The surface that this minibinder covers on the hydrogenase maturation factor HypA, from Chloroflexota, has two parts. One is the edge of the target's C-terminal strand, which offers backbone hydrogen bonds to a partner strand. The other is a helical face, running from the N-terminus across two helices, where aromatic and aliphatic side chains lie among glutamates.

Target sequence: MHEYSITESLLSLALEKASEARAGKITRINLVVGELAGVVGECVQFYFDAISQETIARGARLSFEMRPTKVRCQKCQTVFSPDGHDWSCPGCREMAVEIVSGRECFMESIEVE

Starting binder, 93 residues: GKIINLRINLPTNEEEMLEKTIKHPAGSLPIPKENMKKIIKKLIKIADEELRKKLKKLLKELDSLPGIKYVPKKINEKIKKVIREIEEKRQNQ

Backbone model:
Amino acid sequence: MHEYSITESLLSLALEKASEARAGKITRINLVVGELAGVVGECVQFYFDAISQETIARGARLSFEMRPTKVRCQKCQTVFSPDGHDWSCPGCREMAVEIVSGRECFMESIEVE
Amino acid sequence: GKIINLRINLPTNEEEMLEKTIKHPAGSLPIPKENMKKIIKKLIKIADEELRKKLKKLLKELDSLPGIKYVPKKINEKIKKVIREIEEKRQNQ
């Protein structure tokens, strides 16, 4: 669990990119977070509101796009969304799978003035 | 407004953070004392007894400094360590 560190990182990156663009204010930060990333968006927003106060990101809204879990069966290469308790392949029942989506954590864009 | 498209991965652990070029990490920004007290008070509600005692001690340290606006660096580092411990225990439960 690492919401505080993620929040520090996203703020630092947003400020850097806004400064490079010579923006005066950041109004929104658009984030993509995978279902498996273990990030609670409300915690990130709470930390962000506290640490951003004396920056041009003060009051910016964090927007979270959630990405679902997708896995690939290592035997037959079928890509599927696992049921929470059943990760076996629907076609061949193999349990060996590779995660191909759901671990994302990145800043997609920022909106500035 | 203007949209700046980025697609920048966020570091998810200390090793990744050290490998990224972040010129001015937010951890060096001054945090108002009252804002940090709000964080501590919220964390006290979810921390176990051991970590709650540490947080209450840190809250008292901040309260003993009525003439400061910003969290002193040394106290901020102590708070960040406790926050990390709380987050790690939540993940392991």

The binder lays its N-terminal segment along target C105 to V112. Its second helix rests on target F46, Y47 and A50, and its fourth helix meets target M1 to Y4 and E8. Every structure and outcome here is predicted, and none comes from measurement. Each trial makes one or more swaps in the current lead, the best binder design so far.

Trial 1 makes the swap K2I, which scores above the starting design. In the binder's first strand, both lysine and isoleucine form a backbone hydrogen bond with target V112 and lie against it, so the contacts do not explain the gain. A beta-branched, nonpolar residue may simply suit a strand beside valine. The variant becomes the current lead.

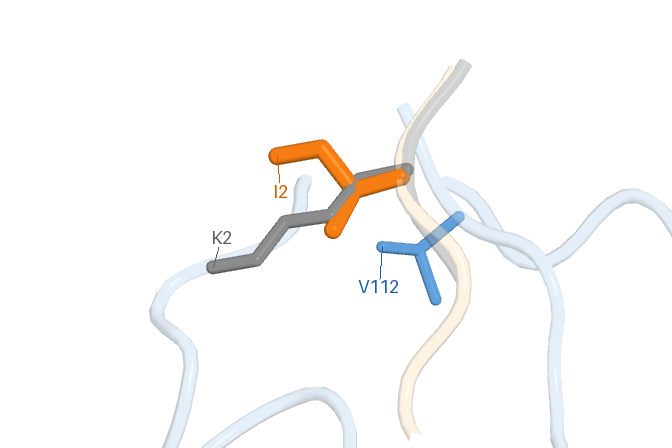
K2I beside target V112, with the old side chain in gray, the new one in orange and the target in blue. These views use one predicted model apiece and draw its polar contacts as dashes; the text follows the consensus of the predictions, so the two can differ.

Trial 2, A26L+I83L+E87Q, gives a far poorer predicted binder. In the current lead, loop residue A26 touches target E8, while in the fourth helix I83 rests on target Y4, and E87 meets target H2 and hydrogen bonds to the Y4 backbone. The variant cannot be placed reliably on the target, and no single swap can be blamed.

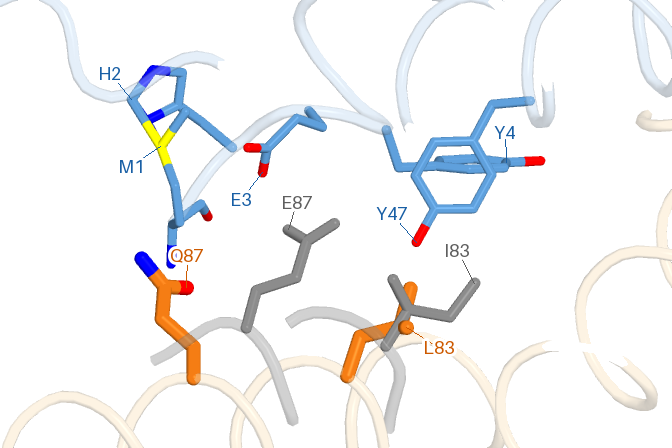
E87Q and I83L near target H2, E3, Y4 and Y47, with the variant laid onto the earlier design's pose.

In trial 3, H24K+N35D+I39L scores below the current lead. Before the swaps, binder loop residue H24 only grazes target S12 and E16. In the second helix, N35 hydrogen bonds to the backbone of target A50, and I39 sits against target F46, Y47 and A50. The new pose is uncertain, but aspartate lacks the donor group of asparagine, which could cost the bond to A50.

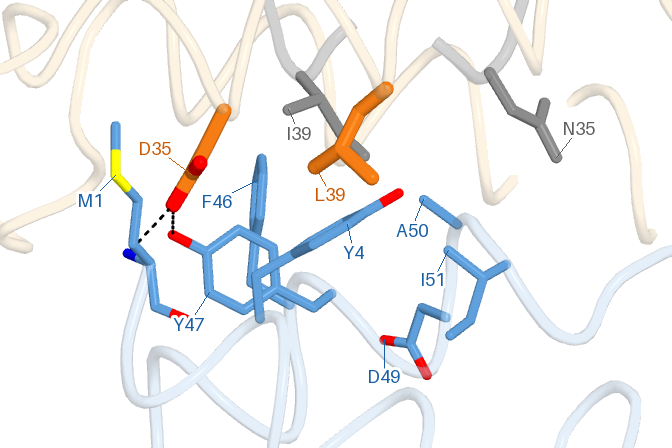
I39L and N35D with target F46, Y47, D49 and A50.

Trial 4 tries K20F+N35G and scores far below the current lead. K20, in the binder's first helix, has no stable contact to lose, whereas glycine removes the side chain that meets target A50 and may loosen the second helix. With no dependable model of this complex, the cause stays open.

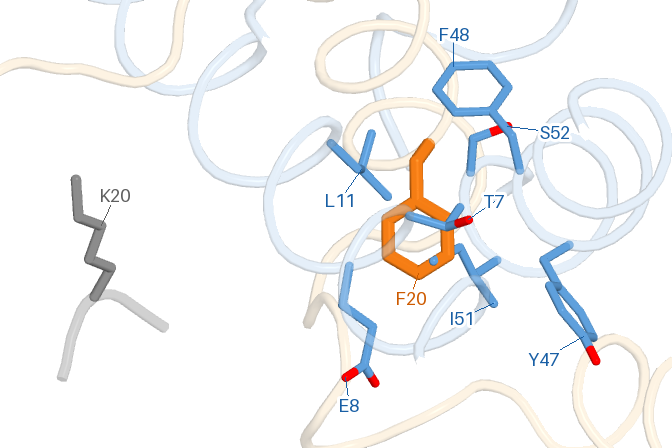
K20F with target E8, L11, Y47 and I51, the variant being laid onto the earlier design's pose.

Trial 5, K20F+T21S+H24Y, yields a far better predicted binder. F20 now lies on target S9 and L13, and Y24 settles against target S12, L13 and E16, where histidine made only glancing contact. Binder position 21 has no lasting contact before or after. The two rings plausibly bury the nonpolar L13 together, although no swap is isolated, and trial 4 shows that K20F does not guarantee a gain. All three are carried forward.

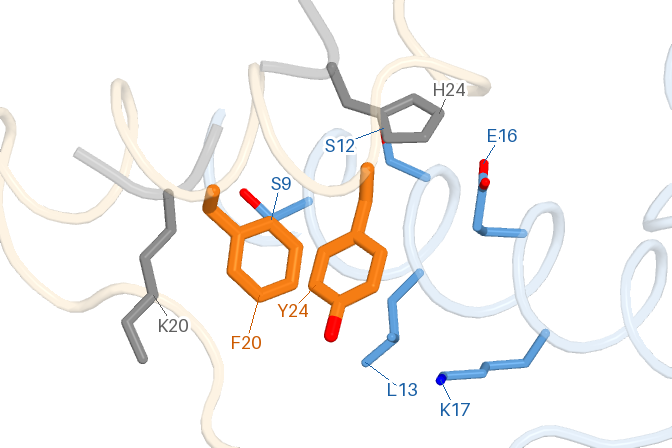
H24Y and K20F with target S9, S12, L13 and E16, the old binder being laid onto the new pose.

With N35D+K42Y, trial 6 falls far below the current lead. Both swaps alter second-helix contacts, that of N35 with target A50 and that of K42 with target F46. The variant has no trustworthy pose. Aspartate at 35 is again a suspect, though the tyrosine could equally be responsible.

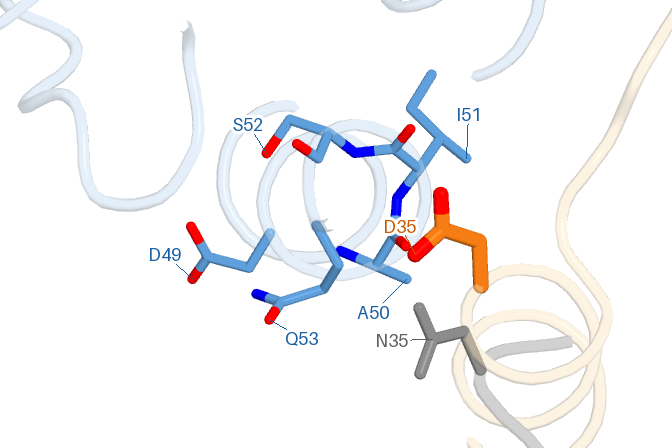
N35D near target D49, A50 and Q53, with the variant laid onto the earlier design's pose.

Trial 7, I2K+Q91N, scores about level with the current lead, which stays. The restored lysine keeps the same contacts with target V112. In the fourth helix, the shorter N91 retains the hydrogen bond to the backbone of target M1 but no longer packs against it. The benefit of I2 may depend on context, or N91 may offset its loss.

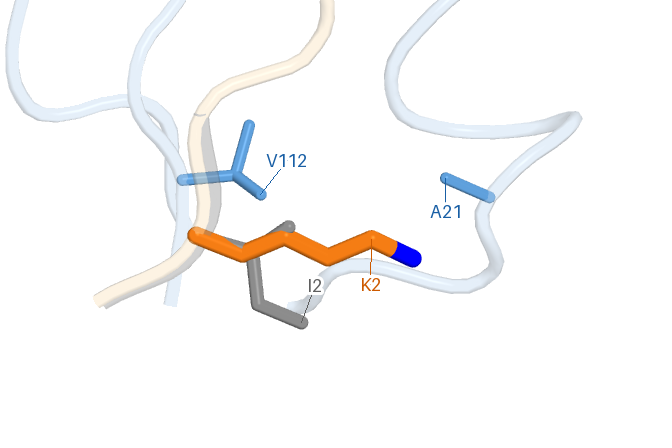
I2K with target A21 and V112.

In trial 8, I2K+F20R+R90I makes a much poorer predicted binder. The pairing with target V112 survives, but R20 only brushes target S9 and L13, and I90 gives up the salt bridge that arginine made with target E3. Since I2K was tolerated in trial 7, the lost ring, the lost charge pair or both are the likelier causes.

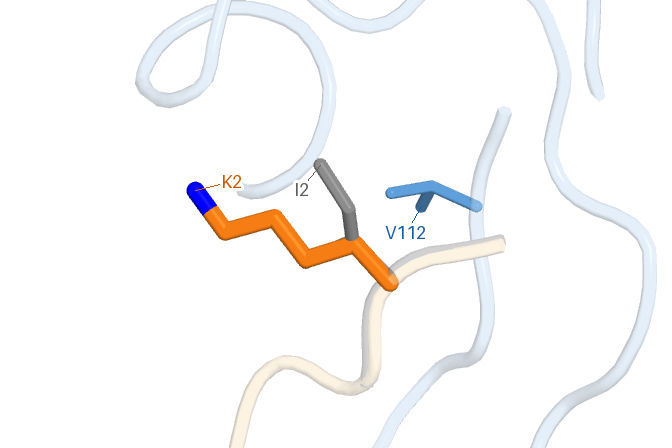
I2K next to target V112.

Trial 9 makes the single swap I3M and scores about the same as the current lead. Methionine keeps this strand position's contact with target E111 and also reaches S109, while binder I2 stops packing against target V112. Contacts seem to be traded with no net benefit, and the swap is not kept.

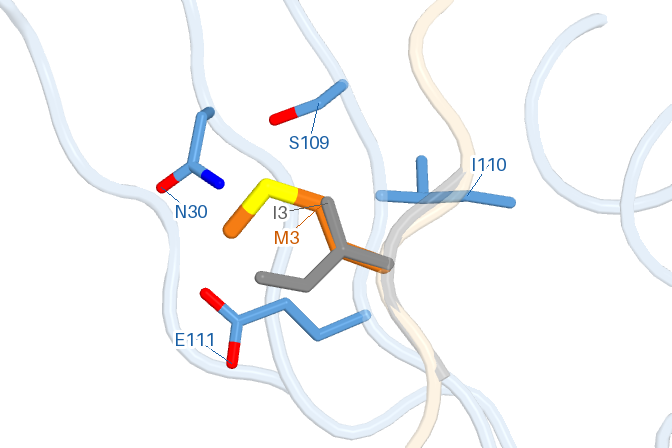
I3M with target S109, I110 and E111.

Trial 10, E87F+Q91Y, scores far below the current lead. Binder E87 and Q91 had hydrogen bonded to the target's N-terminal backbone, at E3 and Y4 and at M1 respectively. The new rings instead lie on target V40, with F87 also touching C43, and polar links to target A50 and E54 disappear elsewhere. Aromatic packing appears to be a poor substitute for hydrogen bonds here.

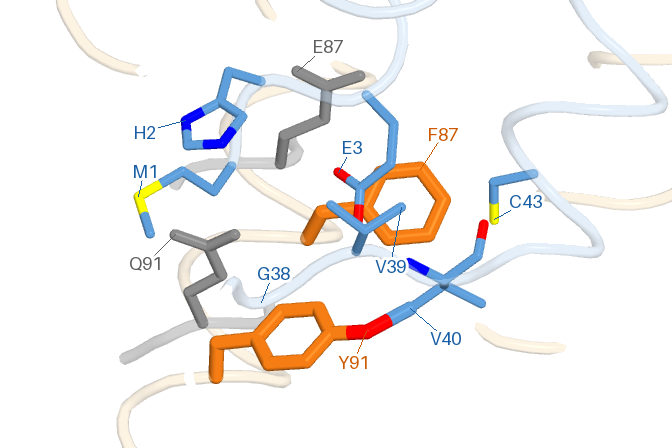
E87F and Q91Y with target M1, E3, V40 and C43.

Trial 11 tests I39L alone, and the result is a poorer predicted binder. Leucine touches the same target residues, F46, Y47 and A50, but binder I31 loses its packing with target I51, binder N35 its packing with A50, and binder Y70 its hydrogen bond to target E54. Moving the side chain's branch point probably shifts how the helix sits. This swap may also have contributed to the result of trial 3.

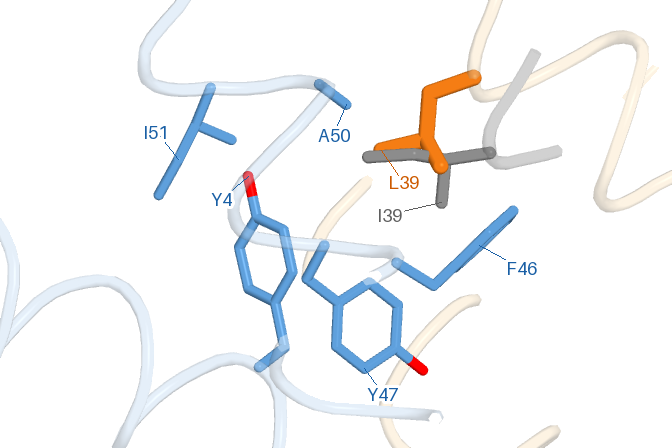
I39L among target Y4, F46, Y47, A50 and I51.

In trial 12, N35G+Q91H scores above the current lead. Glycine gives up the hydrogen bond to target A50, and H91 exchanges the contacts with target M1 for a hydrogen bond to E3. Binder Y70 loses its bond to target E54, but binder T12, P32 and I39 gain packing with target C105, I51 and Y4 respectively. The gain could come from histidine's new partner or from closer seating allowed by glycine. N35G, also present in trial 4, is evidently acceptable in this setting, and both swaps are carried forward.

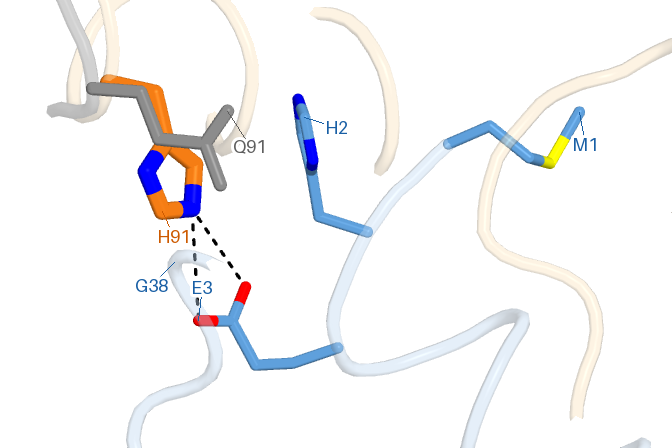
Q91H with target M1, H2, E3 and G38.

Trial 13, R7F+G35S+K80R, is neither a better nor a poorer predicted binder. F7 keeps the strand's backbone bonds but trades a salt bridge with target E108 for packing against F106 and E108. S35 restores a hydrogen bond to target A50, and R80, like lysine, meets target Y4 and E8. Packing is lost elsewhere, at target L11, I51 and Y4, so the changes may cancel. None is kept.

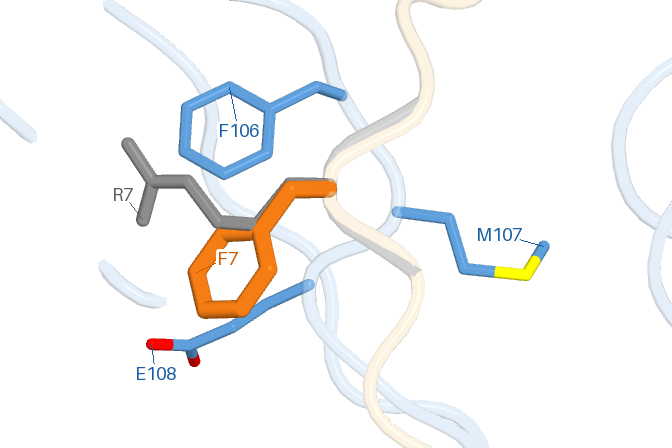
R7F beside target F106, M107 and E108.

Trial 14 combines L6F+G35D+L43Y and scores far below the current lead. F6 adds target L13 and S109 to the contacts leucine had, but its binder neighbour R7 loses the backbone bonds to target M107 and E108. In the second helix, D35 and Y43 hold no stable contact where their predecessors made faint ones. The larger ring may pry the paired strands apart, though the helix swaps could share the blame.

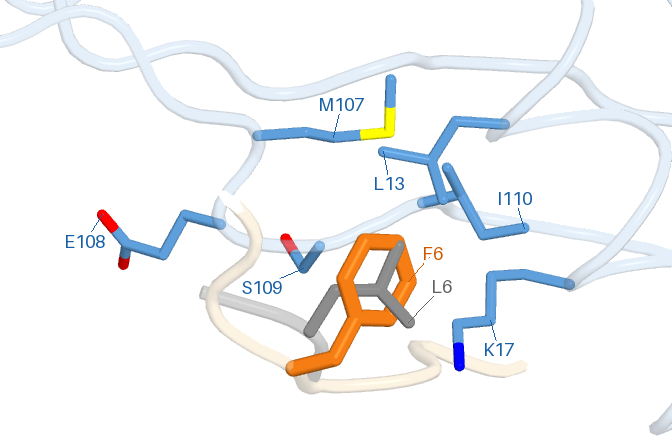
L6F with target L13, K17, M107, E108 and I110.

A26I+M36L, in trial 15, scores on a par with the current lead. Binder position 26 goes from grazing target S12 to resting on S9, and position 36, in the second helix, firms up a marginal contact with target Y4. The added packing brings no clear predicted benefit, and the current lead stands.

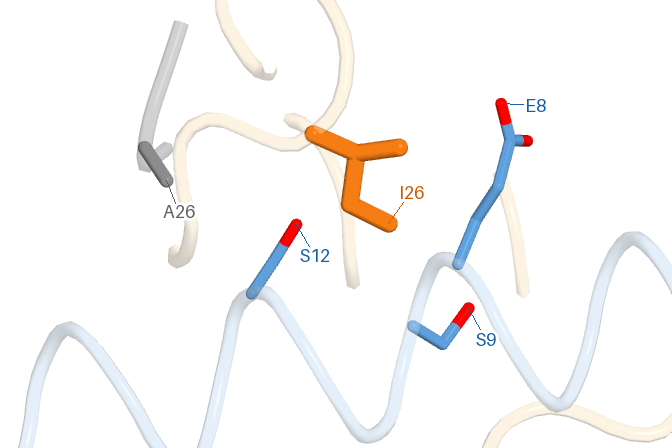
A26I near target E8, S9 and S12, with the old binder laid onto the new pose.

Trial 16, N9Y+I39L+E87D, produces a far poorer predicted binder. Y9, in the second strand, turns a faint contact with target F106 into packing, and D87 keeps glutamate's hydrogen bonds to target Y4 and Y47. However, L39 loses target Y4, and binder loop packing with target I51 and E54 is reduced. I39L was unfavorable alone, and the shorter acid or the tyrosine may add to the cost.

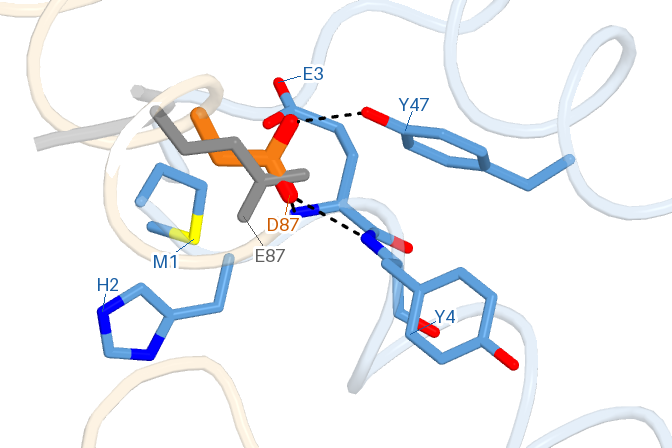
E87D with target H2, E3, Y4 and Y47.

The best design is that of trial 12, which carries K2I+K20F+T21S+H24Y+N35G+Q91H. It is a far better predicted binder than the start, and its interface is modelled with confidence.

Final binder: GIIINLRINLPTNEEEMLEFSIKYPAGSLPIPKEGMKKIIKKLIKIADEELRKKLKKLLKELDSLPGIKYVPKKINEKIKKVIREIEEKRHNQ

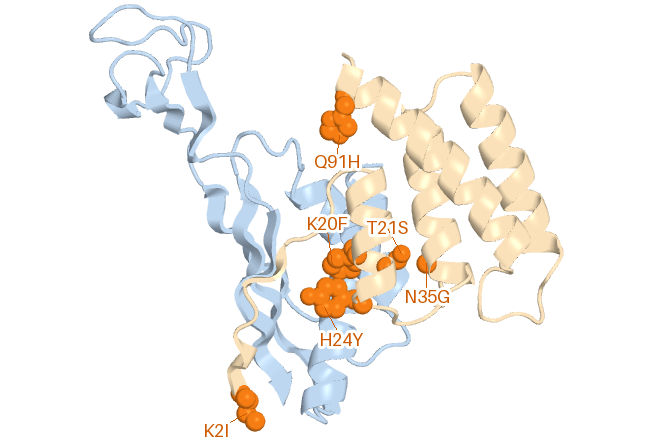
The whole final complex, with the target in pale blue, the binder in pale orange and the side chains that differ from the start as orange spheres.

Against this target, the predictions favor a binder that pairs with the strand from C105 to V112 while covering the helical face. Binder I2, I4, L6, R7, I8 and L10 carry the pairing through their backbones, mostly with aliphatic side chains alongside. The largest gain accompanies aromatic rings at binder positions 20 and 24, over target L13. On the patch formed by target F46, Y47 and A50, binder position 39 does better with isoleucine than with leucine, and nearby position 35 accepts glycine, serine or asparagine.

Around the target's N-terminus, the favored designs use polar side chains: binder E87 bonds to the backbone of target Y4, binder R90 and H91 engage target E3, and a positive residue at binder position 80 pairs with target E8. The predictions argue against aspartate at binder position 35, replacing E87, giving up F20 and R90, and a bulky ring at position 6, although each of these appears only in company with other swaps. An extra contact seems to be worth little if it disturbs the strand pairing or the seating of the helices.